Interviewer: What surface of the target does this binder cover?

Designer: It covers a patch of strands and adjoining loops on RelE, an addiction module toxin from Bacteroidota, where hydrophobic side chains lie beside positively charged ones. The design is an 84-residue minibinder. All structures and binding effects here are predictions from computer-built interfaces, not measurements.

Interviewer: The target sequence is: MVIFSYSTLRDFFQKYPDAKDALISWYKITEKASFSTSHDVKLAFNSVDAIGRGLYVFNIRGNAYRLIVKIKFKSRTVFIRFIGTHQQYDKIDVQSLWKT

The starting binder is: QYYPLFFELKKEAERFFSDEREIDRFFEKLEDAADVAKSAQELKKKAIKLFRAFVKKVAGPNAKFTLNVTVDKNDRVTDVKVIN

The predicted pose of the binder on its target:
Amino acid sequence: MVIFSYSTLRDFFQKYPDAKDALISWYKITEKASFSTSHDVKLAFNSVDAIGRGLYVFNIRGNAYRLIVKIKFKSRTVFIRFIGTHQQYDKIDVQSLWKT
Amino acid sequence: QYYPLFFELKKEAERFFSDEREIDRFFEKLEDAADVAKSAQELKKKAIKLFRAFVKKVAGPNAKFTLNVTVDKNDRVTDVKVIN
């Protein structure tokens, strides 16, 4: 998959150093992957939720962090929409992420 | 499949440009074009137009960057180059 962008993850794990290894692992797995369907994503990751309109929620470092991405299978692209703590995730408006 | 276009063009854009936010916005527009494109030839035409607008925005109206996309007879993207 082609990921937009690594810098968003880097900026986050500079503030939350214990997210670094899990985010880099997620990035490397996803970059090397060739996902064609939601099923392929769920086979590669045990705790991913599809929340509609191409959006997926990943658990990072167990339940500590949430990563939200938009996946486009035709182009094999991934756009990072949100990265934060579980508490920050609980406060977001998912509707606002769908509007992008 | 449009993966080769996105993969190679991301590498080329990162060679010449450093505005990560504008690069991401360009690729979101390219993805929207890919959703509605009926062929790689159609997507190539849209990609060239979108790239010209992106270059004008990040490097100014006098910047000399050309996007070359090669599409084969099987409607597959086989090469992507940015020429300065």
């Amino acid at each position: 998959m082609v990921i937009f962008s690594y810098s968003t993850l880097r900026d986050f794990f500079q503030k939350y150093p214990d997210a670094k290894d899990a985010l880099i692992s997620w990035y490397k797995i996803t970059e090397k992957a060739s996902f064609s369907t939601s099923h392929d994503v769920k086979l590669a990751f045990n705790s991913v939720d599809a929340i509609g309109r191409g959006l997926y929620v990943f658990n990072i470092r167990g339940n500590a962090y949430r990563l939200i991405v938009k996946i486009k299978f035709k182009s094999r692209t991934v756009f990072i929409r949100f990265i934060g703590t579980h508490q920050q995730y609980d406060k977001i408006d998912v509707q606002s992420l769908w509007k992008t | 499949q449009y993966y080769p276009l996105f993969f190679e063009l991301k590498k080329e854009a990162e060679r010449f440009f450093s505005d990560e936010r504008e690069i991401d916005r360009f690729f979101e527009k390219l993805e929207d074009a890919a959703d509605v494109a009926k062929s790689a030839q159609e997507l190539k035409k849209k990609a060239i137009k979108l790239f010209r607008a992106f270059v004008k925005k990040v490097a100014g109206p006098n910047a000399k960057f050309t996007l070359n996309v090669t599409v084969d007879k099987n409607d597959r993207v086989t090469d992507v180059k940015v020429i300065n």

How do they meet?

Designer: On the binder's first helix, Tyr3, Phe7 and Lys10 rest against target Val2, and Phe6 against target Ser75 and Thr77. On the second, Asp24 and Phe27 cover target Phe4, while Glu28 and Glu31 meet target Phe79. Binder Glu28 and Asp35 form salt bridges with target Arg81 and Lys72, respectively.

Interviewer: Each trial mutates the parent sequence, the best binder so far. What happens with Gln1 to Ser?

Designer: Predicted affinity increases greatly, and this becomes the parent sequence. In the binder's opening loop, glutamine only grazes target Lys74, and serine grazes Lys74 and Arg76. Binder Glu31 loses a hydrogen bond to target Thr77, and Asp35 loses its salt bridge, so the contacts do not explain the gain.

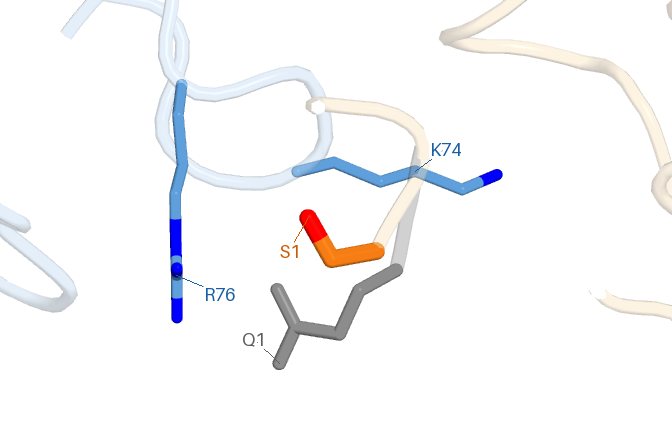
Gln1 to Ser near target Lys74 and Arg76, with the old side chain gray, the new one orange and target residues blue. Only one of the repeated predictions is pictured each time, with dashes for its possible hydrogen bonds; some don't hold up in repeat predictions, and the text doesn't count them.

Interviewer: What about Lys10 to Met, in the first helix?

Designer: It is predicted to bind far worse. Lysine lies against target Val2 and Phe4, whereas methionine only brushes those residues and Thr77, and the binder adopts a different pose. A more hydrophobic side chain does not necessarily fit a hydrophobic patch better.

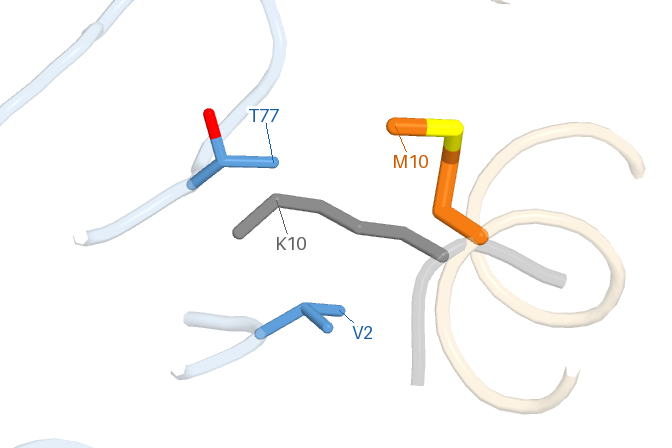
Lys10 to Met near target Val2 and Thr77, with the old binder laid onto the new pose.

Interviewer: And Glu31 to Ile, in the second helix?

Designer: The calculation strongly disfavors it. Glutamate sits against target Lys72 and Phe79, but isoleucine meets Ser75 instead. The pose shifts, and although some new contacts form, binder Tyr2 loses its backbone hydrogen bond to target Lys74. Isoleucine branches close to the backbone, and that bulk may fit poorly here.

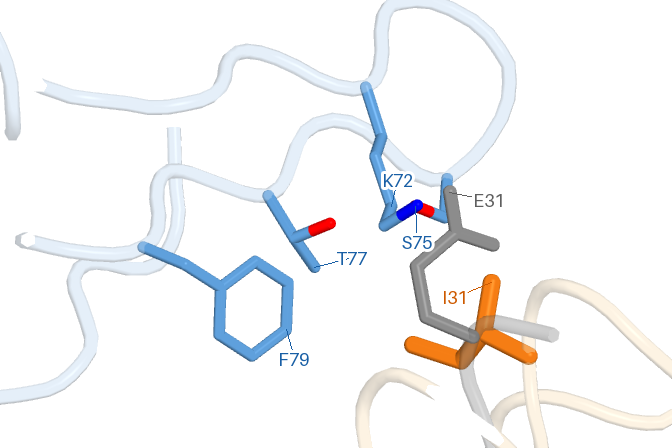
Glu31 to Ile with target Lys72, Ser75, Thr77 and Phe79.

Interviewer: How do Ser1 to Asp, Glu28 to Trp and Ala37 to Phe fare together?

Designer: The modelled interaction gets much weaker. Asp1 gains a salt bridge with target Arg76, while Trp28 lies against target Phe79 and Arg81 without glutamate's charge pairing. Loop position 37 loses its backbone hydrogen bond to target Lys74, as does binder Ala34. No single mutation can be blamed.

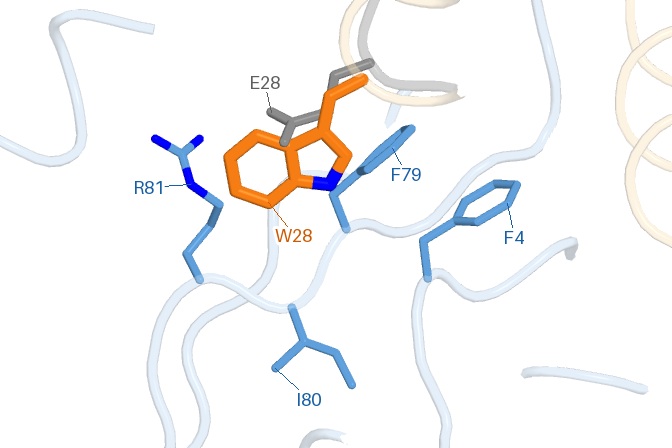
Glu28 to Trp with target Phe4, Phe79, Ile80 and Arg81.

Interviewer: What does Phe27 to Trp do alone?

Designer: It is computed to be highly unfavorable. Phenylalanine nestles against target Phe4, and with tryptophan the binder has no reliable placement. The larger ring probably cannot fit the same space.

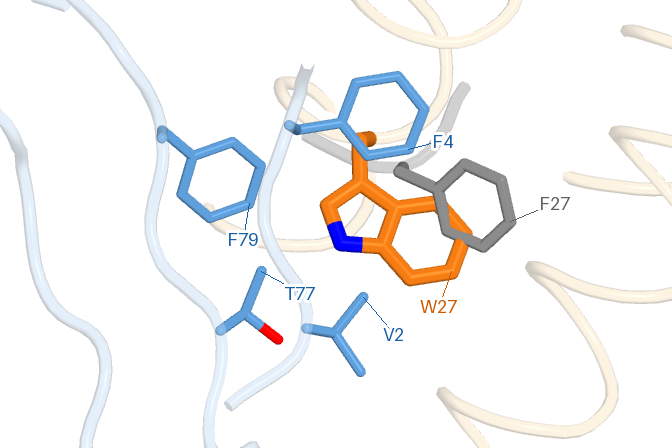
Phe27 to Trp with target Val2, Phe4, Thr77 and Phe79.

Interviewer: Suppose Tyr2 to Trp, Lys10 to Met and Asp24 to Gln are combined.

Designer: Predicted affinity decreases sharply. In the parent sequence, Tyr2 holds target Lys74, Lys10 meets target Val2 and Phe4, and Asp24 hydrogen bonds to target Ser5. The variant's pose is too uncertain to read. Met10 is already disfavored alone, but the other mutations may contribute.

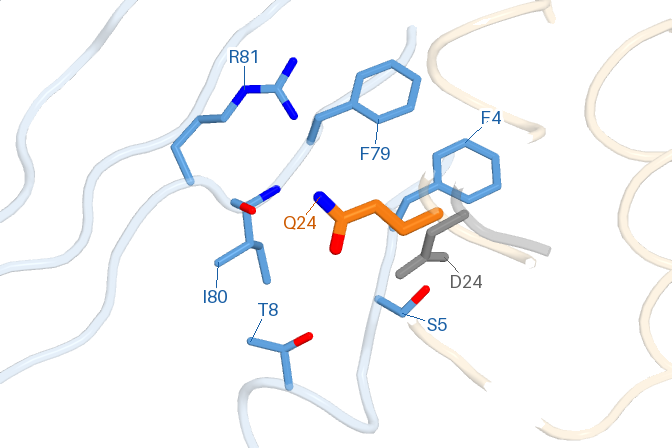
Asp24 to Gln, laid onto the earlier design's pose, near target Phe4, Ser5, Phe79 and Arg81.

Interviewer: And Tyr2 to Leu, Lys10 to Trp and Glu31 to Lys?

Designer: This variant is also predicted to bind far worse. No dependable pose shows what becomes of the old contacts with target Lys74, Val2, Phe4, Lys72 and Phe79. Lys31 might repel target Lys72, or Trp10 might crowd the surface, but the trial cannot separate these ideas.

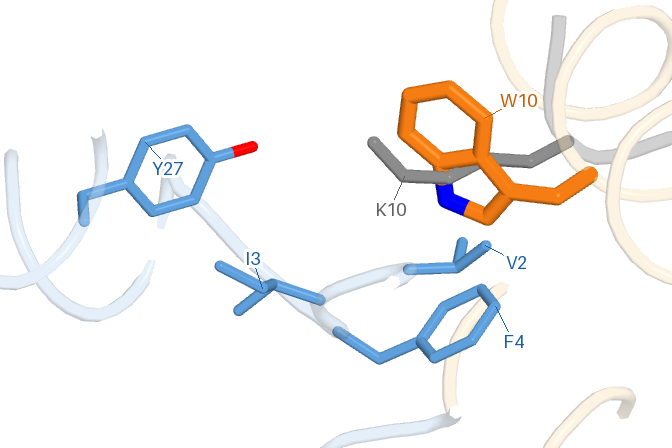
Lys10 to Trp, laid onto the earlier design's pose, with target Val2, Ile3, Phe4 and Tyr27.

Interviewer: What comes of Asp24 to Val, Val69 to Ile and Val71 to Ile?

Designer: The modelled interaction gets stronger, and all three enter the parent sequence. Position 24 trades its hydrogen bond to target Ser5 for packing against Phe4, whose ring suits a nonpolar neighbor. Positions 69 and 71, on a binder strand, make no lasting target contact before or after. Val24 is the likeliest explanation, though it is not isolated.

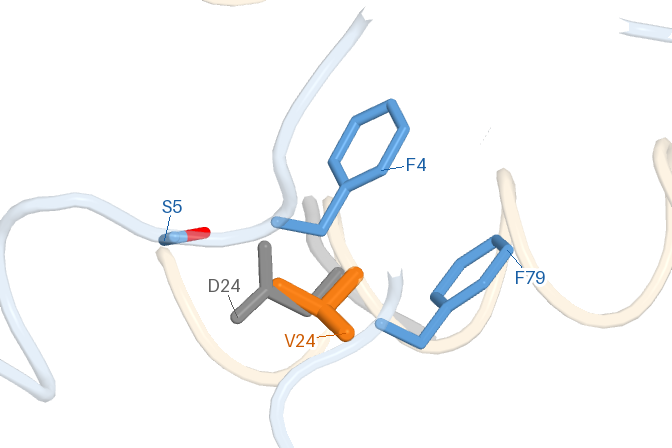
Asp24 to Val with target Phe4, Ser5 and Phe79.

Interviewer: How about Glu20 to Lys, Val24 to Ala and Phe27 to Leu?

Designer: That set is heavily disfavored by the calculation. Along the second helix, Glu20 hydrogen bonds to target Ser7, Val24 touches target Phe4, and Phe27 spans target Phe4 and Phe79. The variant cannot be placed with confidence. Smaller side chains may leave those rings poorly covered, and the charge reversal may also matter.

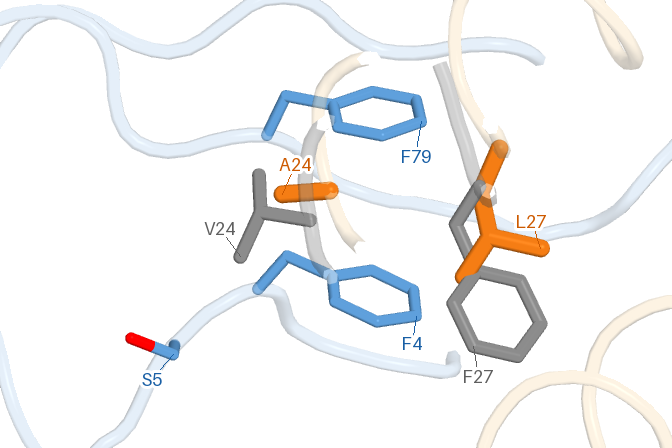
Val24 to Ala and Phe27 to Leu with target Phe4, Ser5 and Phe79.

Interviewer: What happens with Glu31 to Ala?

Designer: It is predicted to bind better and is carried forward. Alanine gives up a hydrogen bond to target Ser75 but stays against Lys72 and Phe79, and binder Asp32 and Asp35 gain salt bridges with that lysine. A small side chain seems to fit where isoleucine does not, and may free the lysine to pair with the neighboring acids.

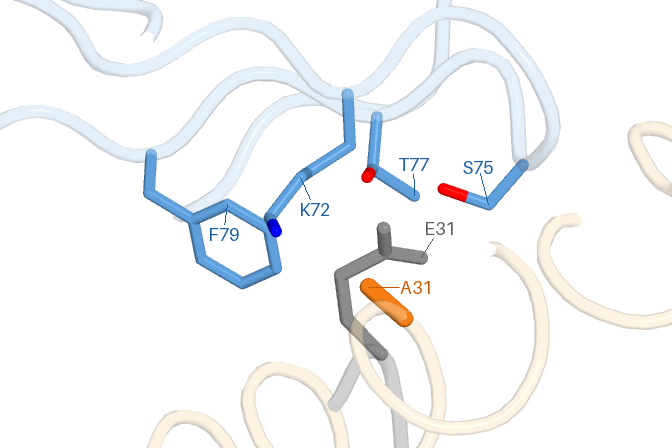
Glu31 to Ala with target Lys72, Ser75, Thr77 and Phe79.

Interviewer: And Ala34 to Gly, farther along that helix?

Designer: Predicted affinity is about the same, so the parent sequence keeps alanine. Both residues hydrogen bond to target Lys74 through the backbone, which presumably makes the methyl group dispensable.

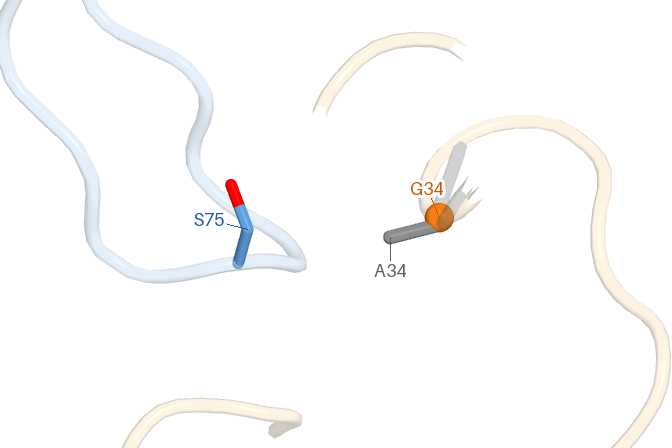
Ala34 to Gly with target Ser75.

Interviewer: Back on the first helix, what does Phe7 to Lys do?

Designer: The calculation is essentially neutral, and Phe7 stays. In this parent sequence the ring only skims target Val2, while lysine settles against it, perhaps using the hydrocarbon part of its chain. An aromatic ring appears unnecessary here.

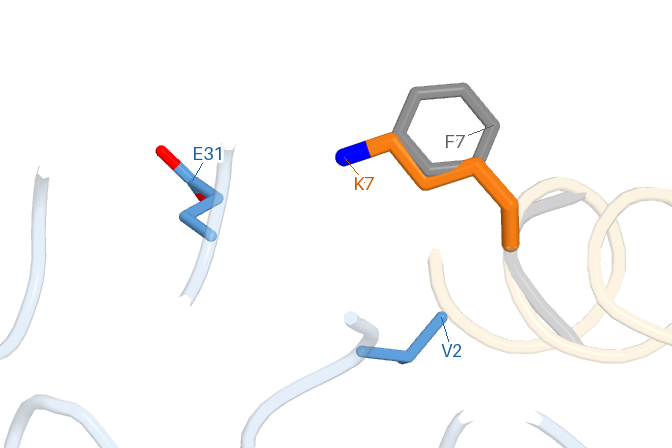
Phe7 to Lys with the target's Val2 and Glu31.

Interviewer: What about Tyr2 to Glu, Val24 to Ile and Phe27 to Ile?

Designer: Together they are computed to be very unfavorable. Position 2 leaves target Lys74, backbone hydrogen bond included, for Arg76. Ile24 reaches target Phe79 as well as Phe4, but Ile27 keeps only Phe4. Binder Ser1 and Tyr3 also lose their hold on target Arg76. The cost could come from the rearranged chain end, the missing ring at 27, or both.

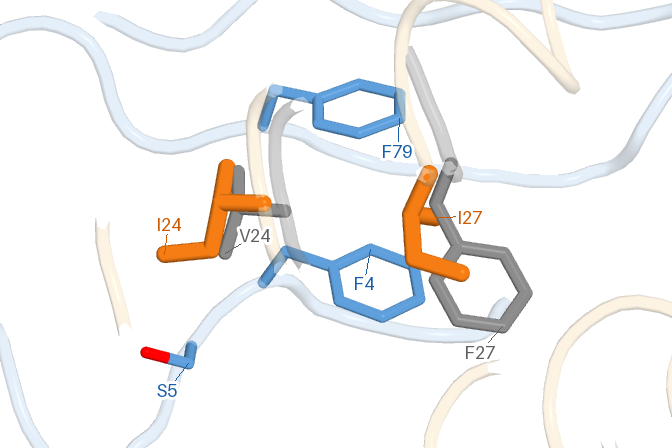
Val24 to Ile and Phe27 to Ile with target Phe4, Ser5 and Phe79.

Interviewer: How does Asp35 to Thr compare?

Designer: The modelled interaction is about as strong as before, and the mutation is not kept. A salt bridge with target Lys72 gives way to glancing contact with Lys72 and Lys74. Nearby binder Asp32 may be enough to partner that charge.

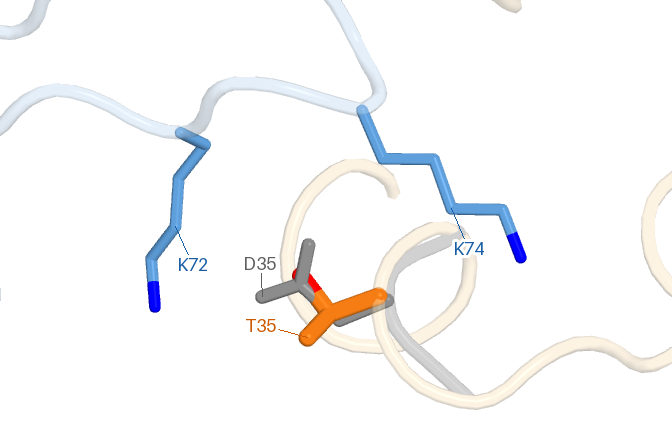
Asp35 to Thr with target Lys72 and Lys74.

Interviewer: And Ala37 to Gln, in the following loop?

Designer: It is predicted to bind about equally well, so Ala37 remains. Alanine's backbone hydrogen bond to target Lys74 disappears, and glutamine finds no consistent partner. That bond seems to contribute little by itself.

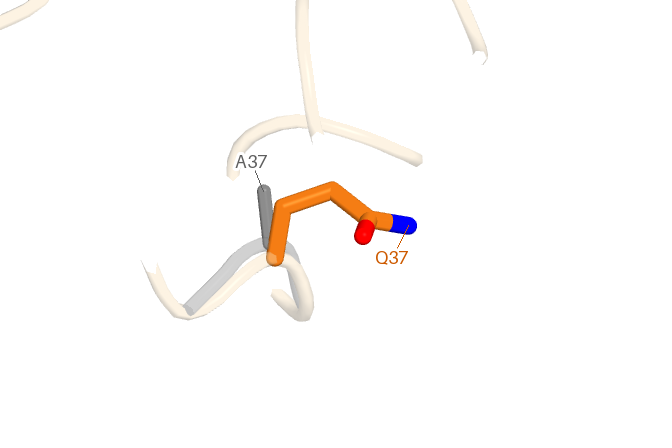
Ala37 to Gln, with no target residue close enough to be drawn.

Interviewer: What follows from Phe7 to Leu, Lys10 to Thr and Asp32 to Gln?

Designer: Predicted affinity hardly moves, and the parent sequence stands. Leu7 sits more fully against target Val2, Thr10 preserves the packing with target Val2 and Phe4, and Gln32 reduces the salt bridge with target Lys72 to a light touch. Effects could cancel, but position 10 appears to need its packing more than its charge.

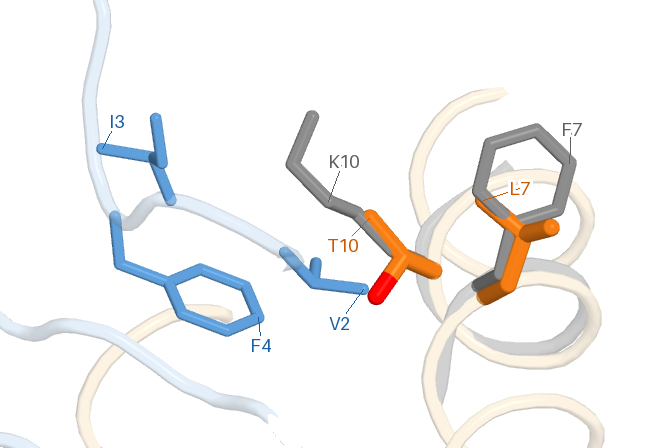
Lys10 to Thr and Phe7 to Leu with target Val2, Ile3 and Phe4.

Interviewer: What does Glu28 to Ala do?

Designer: It is computed to be roughly neutral and is not adopted. Alanine still meets target Phe79 but cannot pair with Arg81. This suggests that losing the same salt bridge does not by itself explain the earlier trial containing Trp28.

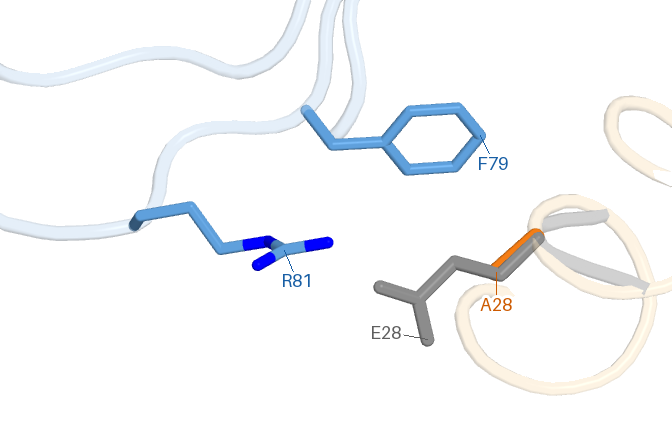
Glu28 to Ala with target Phe79 and Arg81.

Interviewer: And Asp32 to Glu?

Designer: The calculation shows no real preference, so Asp32 stays. The longer side chain keeps the charge but loses the salt bridge, merely brushing target Lys72 and Thr100. This charge pair, too, looks optional.

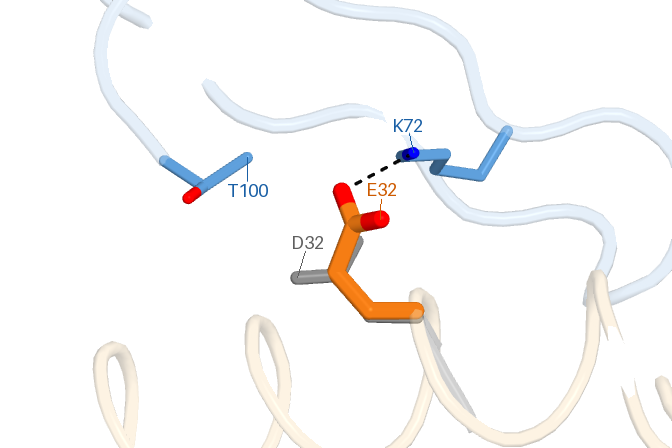
Asp32 to Glu with target Lys72 and Thr100.

Interviewer: How do Tyr3 to Asp, Phe6 to Leu and Asp32 to Tyr fare?

Designer: Predicted affinity decreases greatly. Tyr3 covers target Met1, Val2 and Arg76, whereas aspartate keeps only Arg76, adding a salt bridge. Leu6 retains contact with target Ser75 and Thr77, Tyr32 loses the bridge to target Lys72, and binder Tyr2 loses its backbone bond to target Lys74. Since position 32 tolerates other changes, removing the Tyr3 ring is a plausible cause, though unproven.

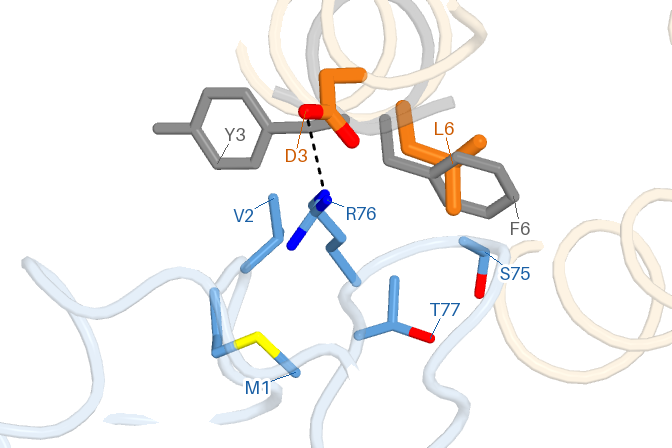
Tyr3 to Asp and Phe6 to Leu with target Met1, Val2, Ser75, Arg76 and Thr77.

Interviewer: Which design is best overall?

Designer: It carries Gln1 to Ser, Asp24 to Val, Glu31 to Ala, Val69 to Ile and Val71 to Ile. It is predicted to bind far better than the start, with a confidently modelled interface.

Its sequence is: SYYPLFFELKKEAERFFSDEREIVRFFEKLADAADVAKSAQELKKKAIKLFRAFVKKVAGPNAKFTLNITIDKNDRVTDVKVIN

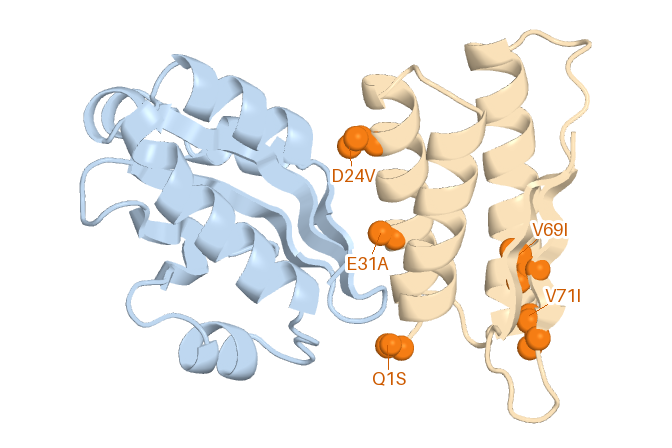
The whole final complex, with the target pale blue, the binder pale orange and side chains that differ from the start as orange spheres.

Interviewer: What does this target want from a binder?

Designer: The predictions favor closely fitted nonpolar cover for target Phe4 and Phe79, with phenylalanine at binder position 27, valine at 24 and a small residue, alanine, at 31. At the start of the binder they favor Ser1, with Tyr2 bonded through its backbone to target Lys74 and Tyr3 spread over target Met1, Val2 and Arg76. Binder Phe6 covers target Ser75 and Thr77, and position 10 should stay against target Val2 and Phe4, as lysine and threonine do.

The salt bridges from binder positions 28, 32 and 35 each seem dispensable, and positions 7, 34 and 37 tolerate some change. The predictions argue against Trp27, Ile31 and Met10, and against combinations that replace the binder's aromatic residues at 2, 3 or 27. On this surface, fit appears to matter more than any one charge pair.